A binder for this site on a VOC family protein from an Anaerolineae bacterium has to cover a chemically mixed surface. Helices present small aliphatic and aromatic side chains, with polar and acidic groups among and around them. Burying the nonpolar parts is favorable, but polar groups stripped of water need new partners.

Target sequence: MALNMRIHRTNTILYCRNWSDTVAFYQHYFDFTVTYETDWFVEFRLSHDTYLSIANASHTTIESVEGQGITLSWQVADVHEARTQLQQEGLEVSKLQKKWGALLFYLHDPEGHRIELWQPLSA

The starting binder is a 116-residue nanobody (VHH): EVQLVESGGGQVETGGSLRLSCQASGSYSDVLFFAWFRQRPGKEREFVATIRLTDGKATYGSSVKGRFTISRDNAKSTVYLQMNSLKPEDTAVYYCYAFTRTSRSWGQGTQVTVSS

Backbone model:
């Protein structure tokens, strides 16, 4: 009998020292649907089966690493439009780059996590 | 730098309304968005609402959506929180918050107490 270990749903939990700032950032710039929330934990739906959660590190045994070592890599439909909108709303964003068959740019959340928004280059 | 001073807190009965004001001074034009947070007794600060200054786009926490309205008056450098249909669980210190490219600013808070 073969082992069946298919992943059906993902949730990335970010443990943040700057919890309030980080929640406000995601609420404001991305307006994700909130699917669960307490006074120290917020879960956002990114897509059908993918979620992002922001946890206040002061309520957990896991410390913030200030975003080191992680990139949140999210595919969007139109990186030009996304970059223009975020820049017009005053957010600091990188220049557009072509890497690994994709058009992409970077930004950072208030905790220091790098976000990569990308789309495939045309085939 | 932006300095924030809240006002308009007080005591109100369940079902009542209050309007909070947040007066901003300093580098108002550097603010990317304003928000309101609240801290209920024994809890951490939690998100209430945000507003974009240019077009007034607002986003709300799920516990206040439909009851609270954030607004702004750029000519007066003022952000408001209209709170309707208040419940005892809305009792909290309410904080105004400004997010800028280089800094985060908090007001000192204003107490809202909703009696049953």
């Amino acid at each position: 009998m073969a082992l069946n270990m298919r992943i059906h749903r993902t949730n990335t939990i970010l443990y943040c020292r700057n919890w309030s700032d980080t929640v406000a950032f995601y609420q404001h710039y991305f307006d994700f649907t909130v699917t669960y929330e307490t006074d120290w934990f917020v879960e956002f739906r990114l897509s059908h089966d993918t979620y992002l959660s922001i946890a206040n590190a002061s309520h957990t045994t896991i410390e913030s690493v200030e975003g080191q070592g992680i990139t949140l890599s999210w595919q969007v439909a139109d990186v030009h439009e996304a970059r223009t909108q975020l820049q017009q709303e005053g957010l600091e964003v990188s220049k557009l780059q072509k890497k690994w068959g994709a058009l992409l740019f970077y930004l950072h959340d208030p905790e220091g996590h790098r976000i990569e928004l990308w789309q495939p280059l045309s085939a | 730098e932006v300095q924030l001073v809240e006002s308009g807190g007080g005591q109100v009965e369940t079902g009542g309304s209050l309007r909070l004001s947040c007066q901003a001074s300093g580098s108002y034009s550097d603010v990317l968005f304003f928000a309101w947070f609240r801290q209920r007794p024994g809890k951490e600060r939690e998100f209430v609402a945000t507003i974009r200054l240019t077009d007034g786009k607002a986003t709300y926490g799920s516990s206040v959506k439909g009851r609270f309205t954030i607004s702004r008056d750029n000519a007066k450098s003022t952000v408001y929180l209209q709170m309707n249909s208040l419940k005892p669980e809305d009792t909290a210190v309410y904080y105004c918050y400004a997010f800028t490219r280089t800094s985060r600013s908090w007001g000192q808070g204003t107490q809202v107490t909703v009696s049953s």

All structures and outcomes here reflect a computational view of the interface, and none is a laboratory measurement. Numbering is sequential along each chain and follows no antibody scheme. Each mutant is made from, and compared with, the best binder so far, called the parent.

## Mutant 1: Arg52→Gln

Arg52, in the binder's CDR2, lies against target His28 and forms a salt bridge with target Glu89. Bearing Arg52→Gln, the binder is predicted to bind far less strongly. No reliable bound structure emerges. The shorter, neutral glutamine cannot keep the salt bridge, which may account for the loss.

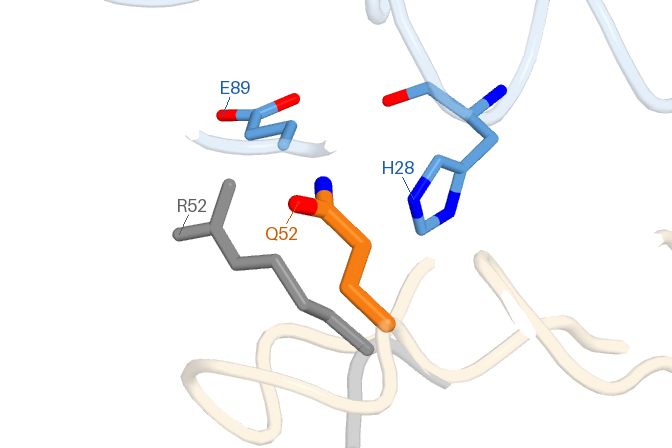
Arg52→Gln laid onto the parent's pose near target His28 and Glu89, with the old side chain gray, the new one orange and target residues blue. Only one of the repeated predictions is pictured each time, with dashes for its possible hydrogen bonds; the description keeps to bonds found in a majority of the models.

## Mutant 2: Tyr97→Phe

Tyr97 in CDR3 touches target Asp21 and hydrogen-bonds to it. The computed result of Tyr97→Phe is much poorer binding. The mutant cannot be placed with confidence. Since phenylalanine lacks only the hydroxyl, the bond to the carboxylate is probably important.

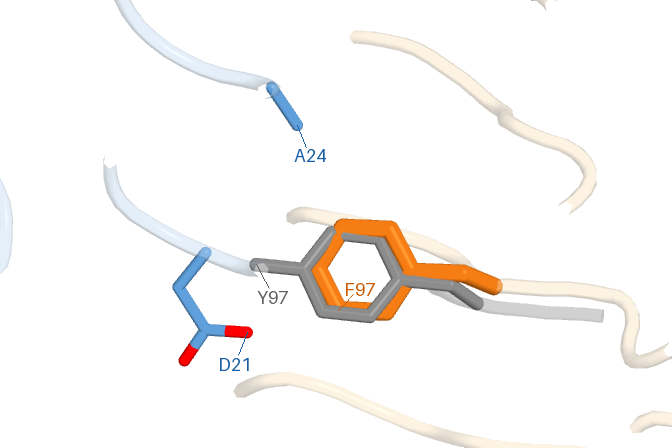
Tyr97→Phe beside target Asp21 and Ala24.

## Mutant 3: Arg104→Lys

Arg104 in CDR3 also rests against target Asp21. Carrying Arg104→Lys, the nanobody is expected to be a far weaker binder than the parent. Its pose is uncertain. The charge is conserved, so arginine's reach or flat guanidinium group may be what matters.

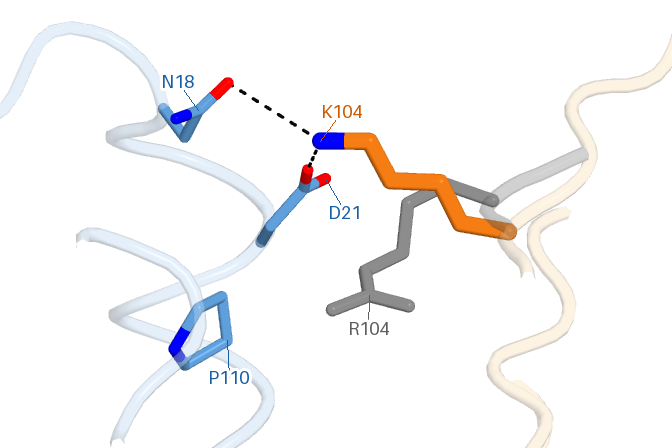
Arg104→Lys with target Asn18, Asp21 and Pro110.

## Mutant 4: Tyr97→Ala

This mutation cuts back the binder tyrosine that bonds to target Asp21. Next to the parent, the Tyr97→Ala variant is predicted to bind much worse. It finds no dependable pose, consistent with a need for the hydroxyl, although here the ring is lost as well.

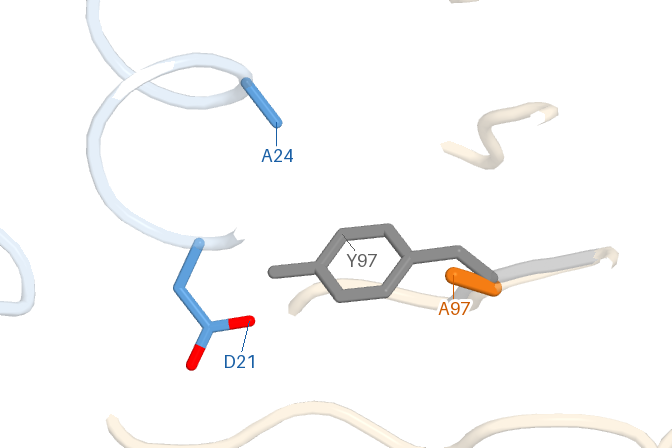
Tyr97→Ala superimposed on the parent's pose, with target Asp21 and Ala24.

## Mutant 5: Arg101→Lys

Arg101 in CDR3 contacts Gly90 in a target loop and hydrogen-bonds to its backbone. Judged against the parent, Arg101→Lys confers improved predicted binding. Lysine keeps the contact without the bond, while binder Thr50 gains a hydrogen bond to target His28. The smaller side chain may let the binder settle better against the helix. This mutant becomes the parent.

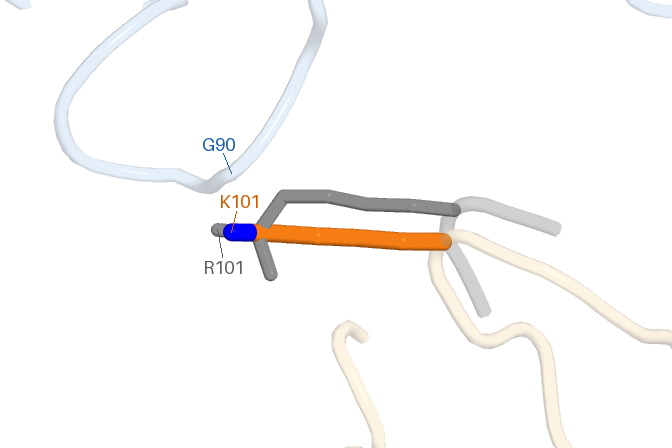
Arg101→Lys beside target Gly90.

## Mutant 6: Leu32→Met and Phe33→Tyr

In CDR1, Leu32 touches target Gly90, and Phe33 sits against target Ala24, His28 and Tyr29. With both Leu32→Met and Phe33→Tyr, the binder is modelled as binding far less strongly. No clear pose results. A hydroxyl may be awkward to bury, or methionine may fit less well, but the two effects cannot be separated.

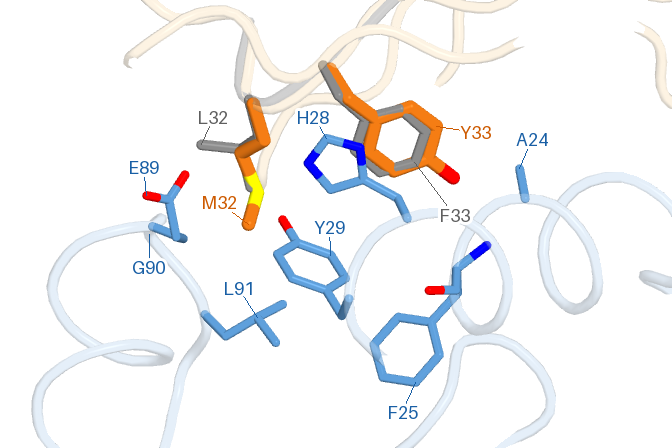
Leu32→Met and Phe33→Tyr laid onto the parent's pose, near target Ala24, His28, Tyr29 and Gly90.

## Mutant 7: Thr54→Ser and Asp55→Asn

In CDR2, Thr54 only grazes target Glu89, and Asp55 makes no lasting contact. Together, Thr54→Ser and Asp55→Asn yield improved computed binding. Ser54 now hydrogen-bonds to target Glu89, and binder Arg52 gains a bond to the backbone of target His28. Asn55 still has no steady partner, although removing a negative charge could help near an acidic surface. Neither mutation can be credited alone, and both are carried forward.

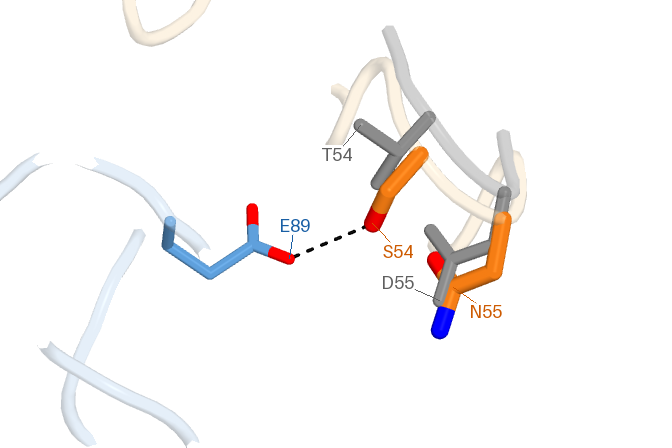
Thr54→Ser and Asp55→Asn with target Glu89.

## Mutant 8: Arg52→Lys and Phe99→Trp

Binder Arg52 engages target His28 and Glu89, while Phe99 in CDR3 rests on target Pro110. Carrying Arg52→Lys and Phe99→Trp, the nanobody is predicted to be a much weaker binder than the parent. Lysine keeps the salt bridge but loses the bond to the His28 backbone, and tryptophan adds contacts with target Asp21, Phe25 and Tyr29. Binder Thr50 and Ser54 both lose their hydrogen bonds to the target. Either mutation could be unsettling CDR2, and the wider aromatic contact apparently does not compensate.

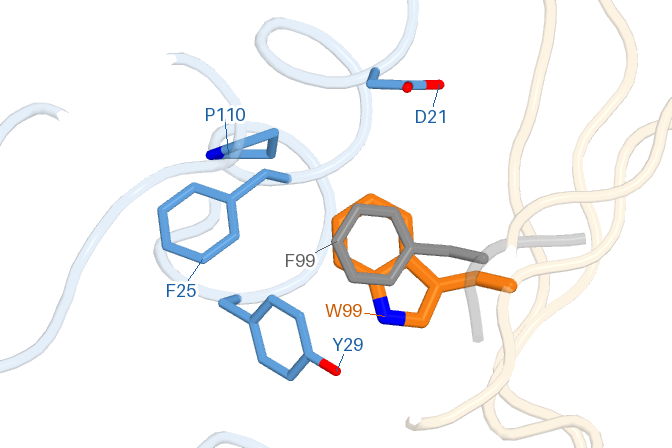
Phe99→Trp among target Asp21, Phe25, Tyr29 and Pro110.

## Mutant 9: Leu32→Lys

A charged side chain replaces the CDR1 leucine that meets target Gly90. Relative to the parent, the Leu32→Lys variant is expected to bind far worse. Its placement is unresolved, but partly burying a charge at a packing contact is plausibly costly.

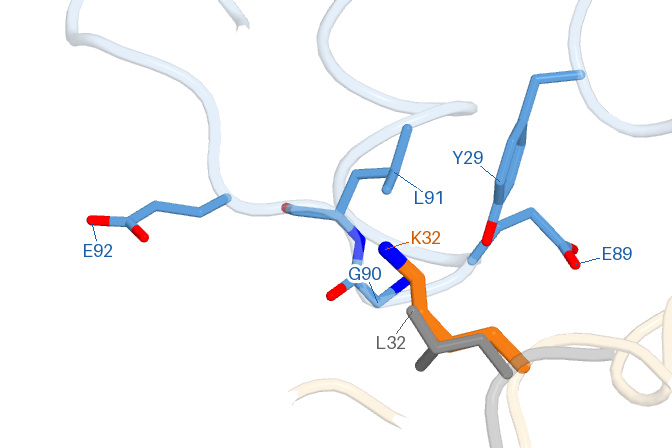
Leu32→Lys overlaid on the parent's pose, near target Tyr29, Glu89, Gly90 and Leu91.

## Mutant 10: Phe99→Gly

This mutation deletes the CDR3 ring that covers target Pro110. Judged against the parent, Phe99→Gly greatly diminishes predicted binding. No convincing complex forms in the model, probably because glycine leaves a gap and also loosens the loop.

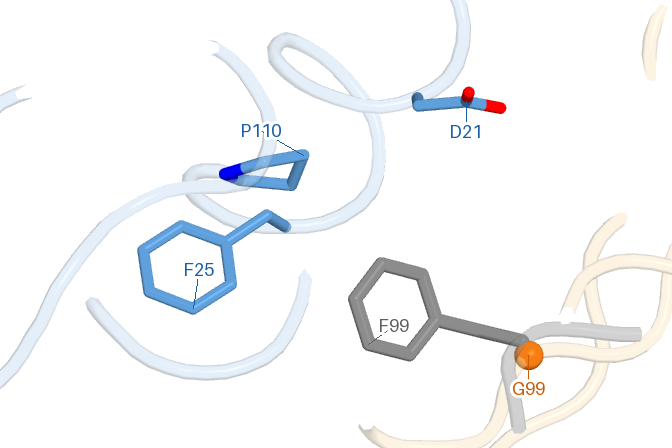
Phe99→Gly laid onto the parent's pose, with target Asp21, Phe25 and Pro110.

## Mutant 11: Phe33→Asp

Binder Phe33 covers the helical patch of target Ala24, His28 and Tyr29. Bearing Phe33→Asp, the binder is computed to bind much less strongly. The pose is poorly defined. A small carboxylate presumably forfeits the ring's packing and is expensive to dehydrate.

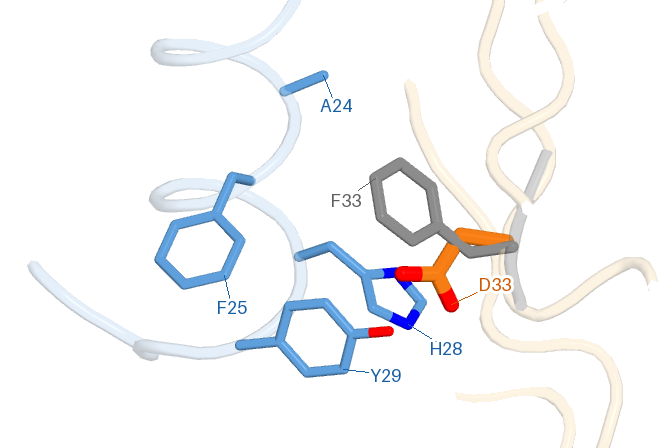
Phe33→Asp placed on the parent's pose, with target Ala24, Phe25, His28 and Tyr29.

## Mutant 12: Phe33→Ile and Phe99→Tyr

These binder phenylalanines lie on the target helix around His28 and on target Pro110, respectively. The prediction for Phe33→Ile with Phe99→Tyr is far poorer binding. Without a trustworthy pose or either single mutant, the lost ring cannot be distinguished from the added hydroxyl as the cause.

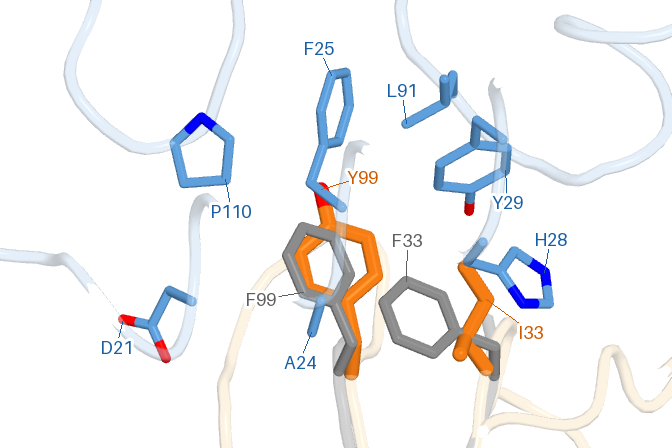
Phe33→Ile and Phe99→Tyr overlaid on the parent's pose, near target Ala24, His28, Tyr29 and Pro110.

## Mutant 13: Leu53→Arg

Leu53 in CDR2 has no persistent target contact. Carrying Leu53→Arg, the nanobody is expected to be a much weaker binder than the parent. The arginine finds no partner either, yet binder Arg52 loses its bond to the target His28 backbone, and binder Tyr97 loses a contact with target Ala24. The effect seems indirect, perhaps through loop shape, and the contacts do not establish how it arises.

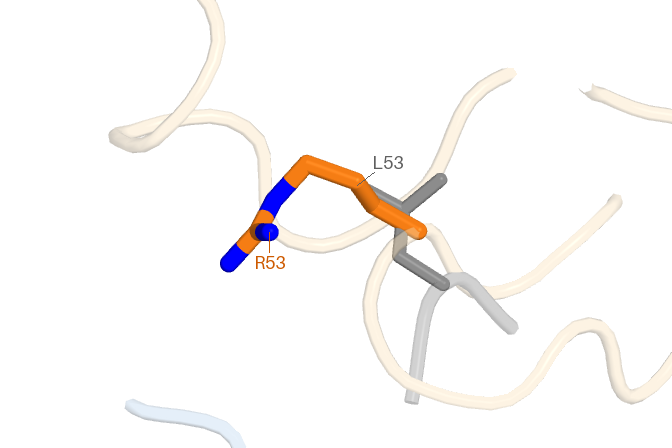
Leu53→Arg, with no target residue close enough to be drawn.

## Mutant 14: Tyr97→His

In the current parent, Tyr97 bonds to target Asp21 and also touches target Ala24. Next to that parent, the Tyr97→His variant is predicted to bind far worse. No reliable pose is obtained. Histidine can donate a hydrogen bond but is probably too short to stand in for the tyrosine hydroxyl.

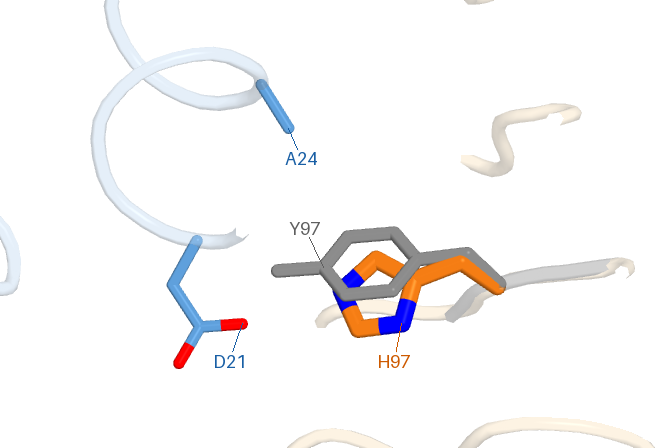
Tyr97→His laid onto the parent's pose, with target Asp21 and Ala24.

## Mutant 15: Thr59→Val

Thr59 in CDR2 lightly brushes target Gln27 and Asp31. Compared with the parent, Thr59→Val confers diminished modelled binding. Valine leans on Gln27 but has no hydroxyl, which likely makes it a poorer match for this polar patch.

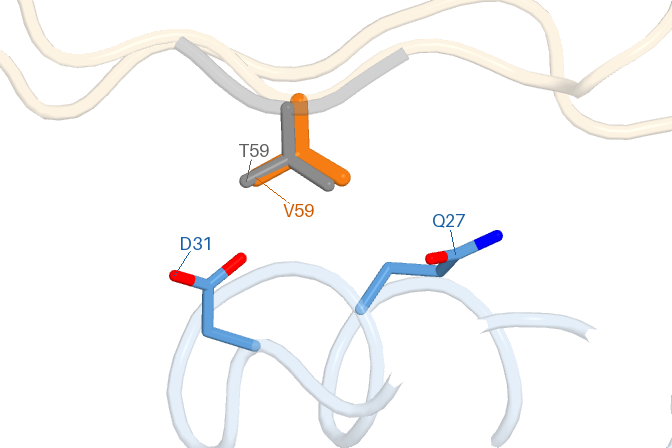
Thr59→Val beside target Gln27 and Asp31.

## Mutant 16: Leu32→Val

The CDR1 side chain touching target Gly90 is shortened but stays nonpolar. With Leu32→Val, the binder is predicted to bind far less strongly. Its position on the target is uncertain. Hydrophobicity alone appears insufficient, and leucine's length and branching may both count.

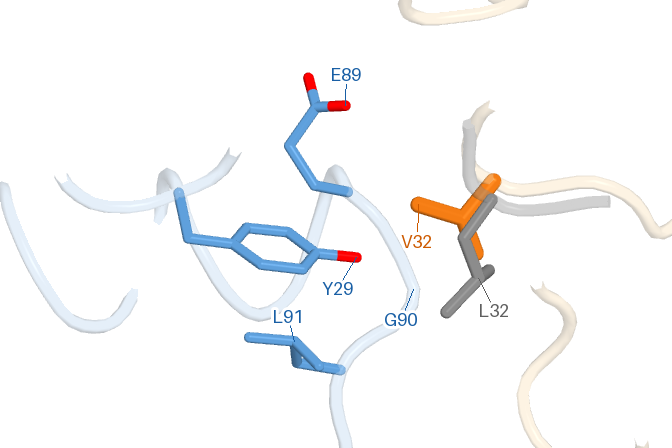
Leu32→Val with target Tyr29, Glu89, Gly90 and Leu91.

## Mutant 17: Thr59→Arg

A long cation replaces the binder threonine that scarcely reaches target Gln27 and Asp31. The computed outcome of Thr59→Arg is improved binding. Arg59 hydrogen-bonds to the backbones of target Gln27 and Phe32 and to the Gln27 side chain. It also forms a salt bridge with target Asp31, which binder Lys57 gives up. Because one salt bridge replaces another, the new hydrogen bonds are the likelier source of the gain. This mutant becomes the parent.

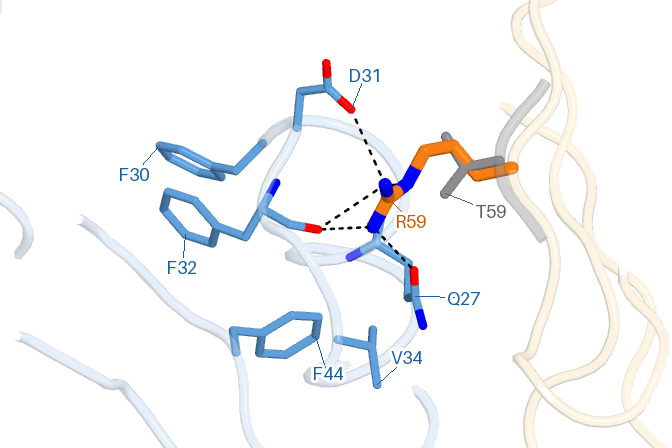
Thr59→Arg among target Gln27, Phe30, Asp31 and Phe32.

## Mutant 18: Ser54→Asp

Ser54 in CDR2 hydrogen-bonds to target Glu89. Carrying Ser54→Asp, the nanobody is expected to be a far weaker binder than the parent. It adopts no well-defined pose, probably because a hydrogen-bond donor gives way to a carboxylate that repels the glutamate.

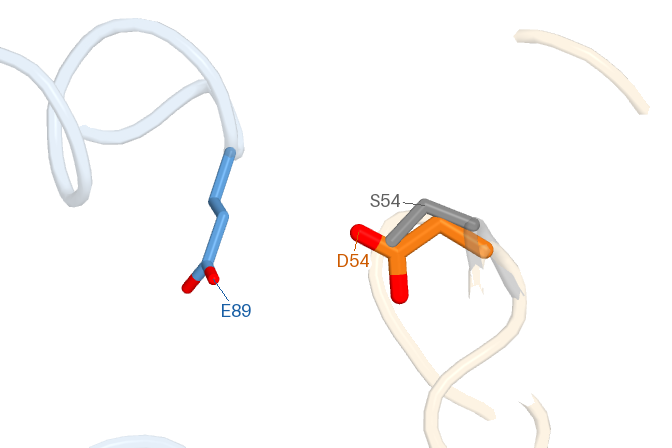
Ser54→Asp beside target Glu89.

## Mutant 19: Val31→Ile

Val31 in CDR1 makes no sustained contact with the target. The Val31→Ile variant is predicted to bind about as well as the parent. Isoleucine likewise stays out of steady contact, which probably explains why the added carbon matters little. The parent is retained.

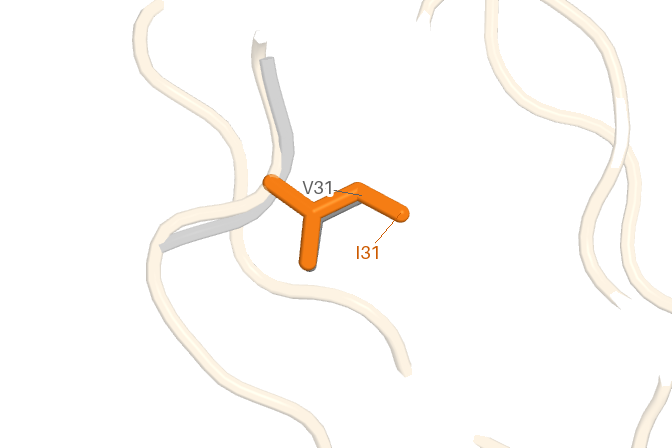
Val31→Ile, with no target residue near enough to be shown.

## The final design

The best design is mutant 17, which carries Thr54→Ser, Asp55→Asn, Thr59→Arg and Arg101→Lys. It is predicted to bind far better than the starting nanobody, and its interface is modelled with confidence.

Final sequence: EVQLVESGGGQVETGGSLRLSCQASGSYSDVLFFAWFRQRPGKEREFVATIRLSNGKARYGSSVKGRFTISRDNAKSTVYLQMNSLKPEDTAVYYCYAFTKTSRSWGQGTQVTVSS

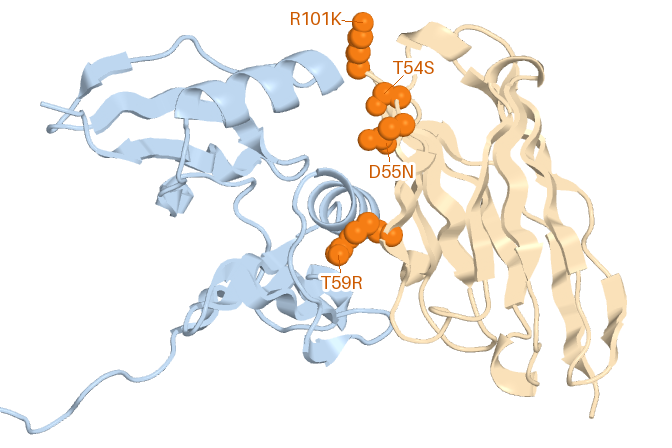
The final complex, with the target pale blue, the binder pale orange and side chains that differ from the start as orange spheres.

## What this target wants from a binder

The predictions favor closely fitted nonpolar side chains: binder Leu32 on target Gly90, Phe33 on target Ala24, His28 and Tyr29, and Phe99 on target Pro110. Framework Phe37, Phe47 and Trp106 extend the packing along the helix, and framework Lys43, Glu44, Glu46 and Ser62 meet the region of target Glu37, Asp39 and His59, although no mutant tests these contacts.

They also favor donors and cations that reach the target's carboxylates and backbone. Binder Tyr97 and Arg104 suit target Asp21, binder Arg52 and Ser54 suit target Glu89, and binder Thr50 and Arg52 bond to target His28. Binder Arg59 ties together target Gln27, Asp31 and Phe32. Arginine and lysine are not interchangeable, since lysine is preferred at binder position 101 and arginine at 104.

The changes to avoid in the binder, on these predictions, are losing the Tyr97 hydroxyl, neutralizing Arg52, shortening or charging Leu32, stripping the ring from Phe33 or Phe99, and placing an acid at 54 or valine at 59. A residue without direct contacts is not necessarily free to vary: position 31 accepts isoleucine, whereas arginine at 53 sharply lowers predicted binding.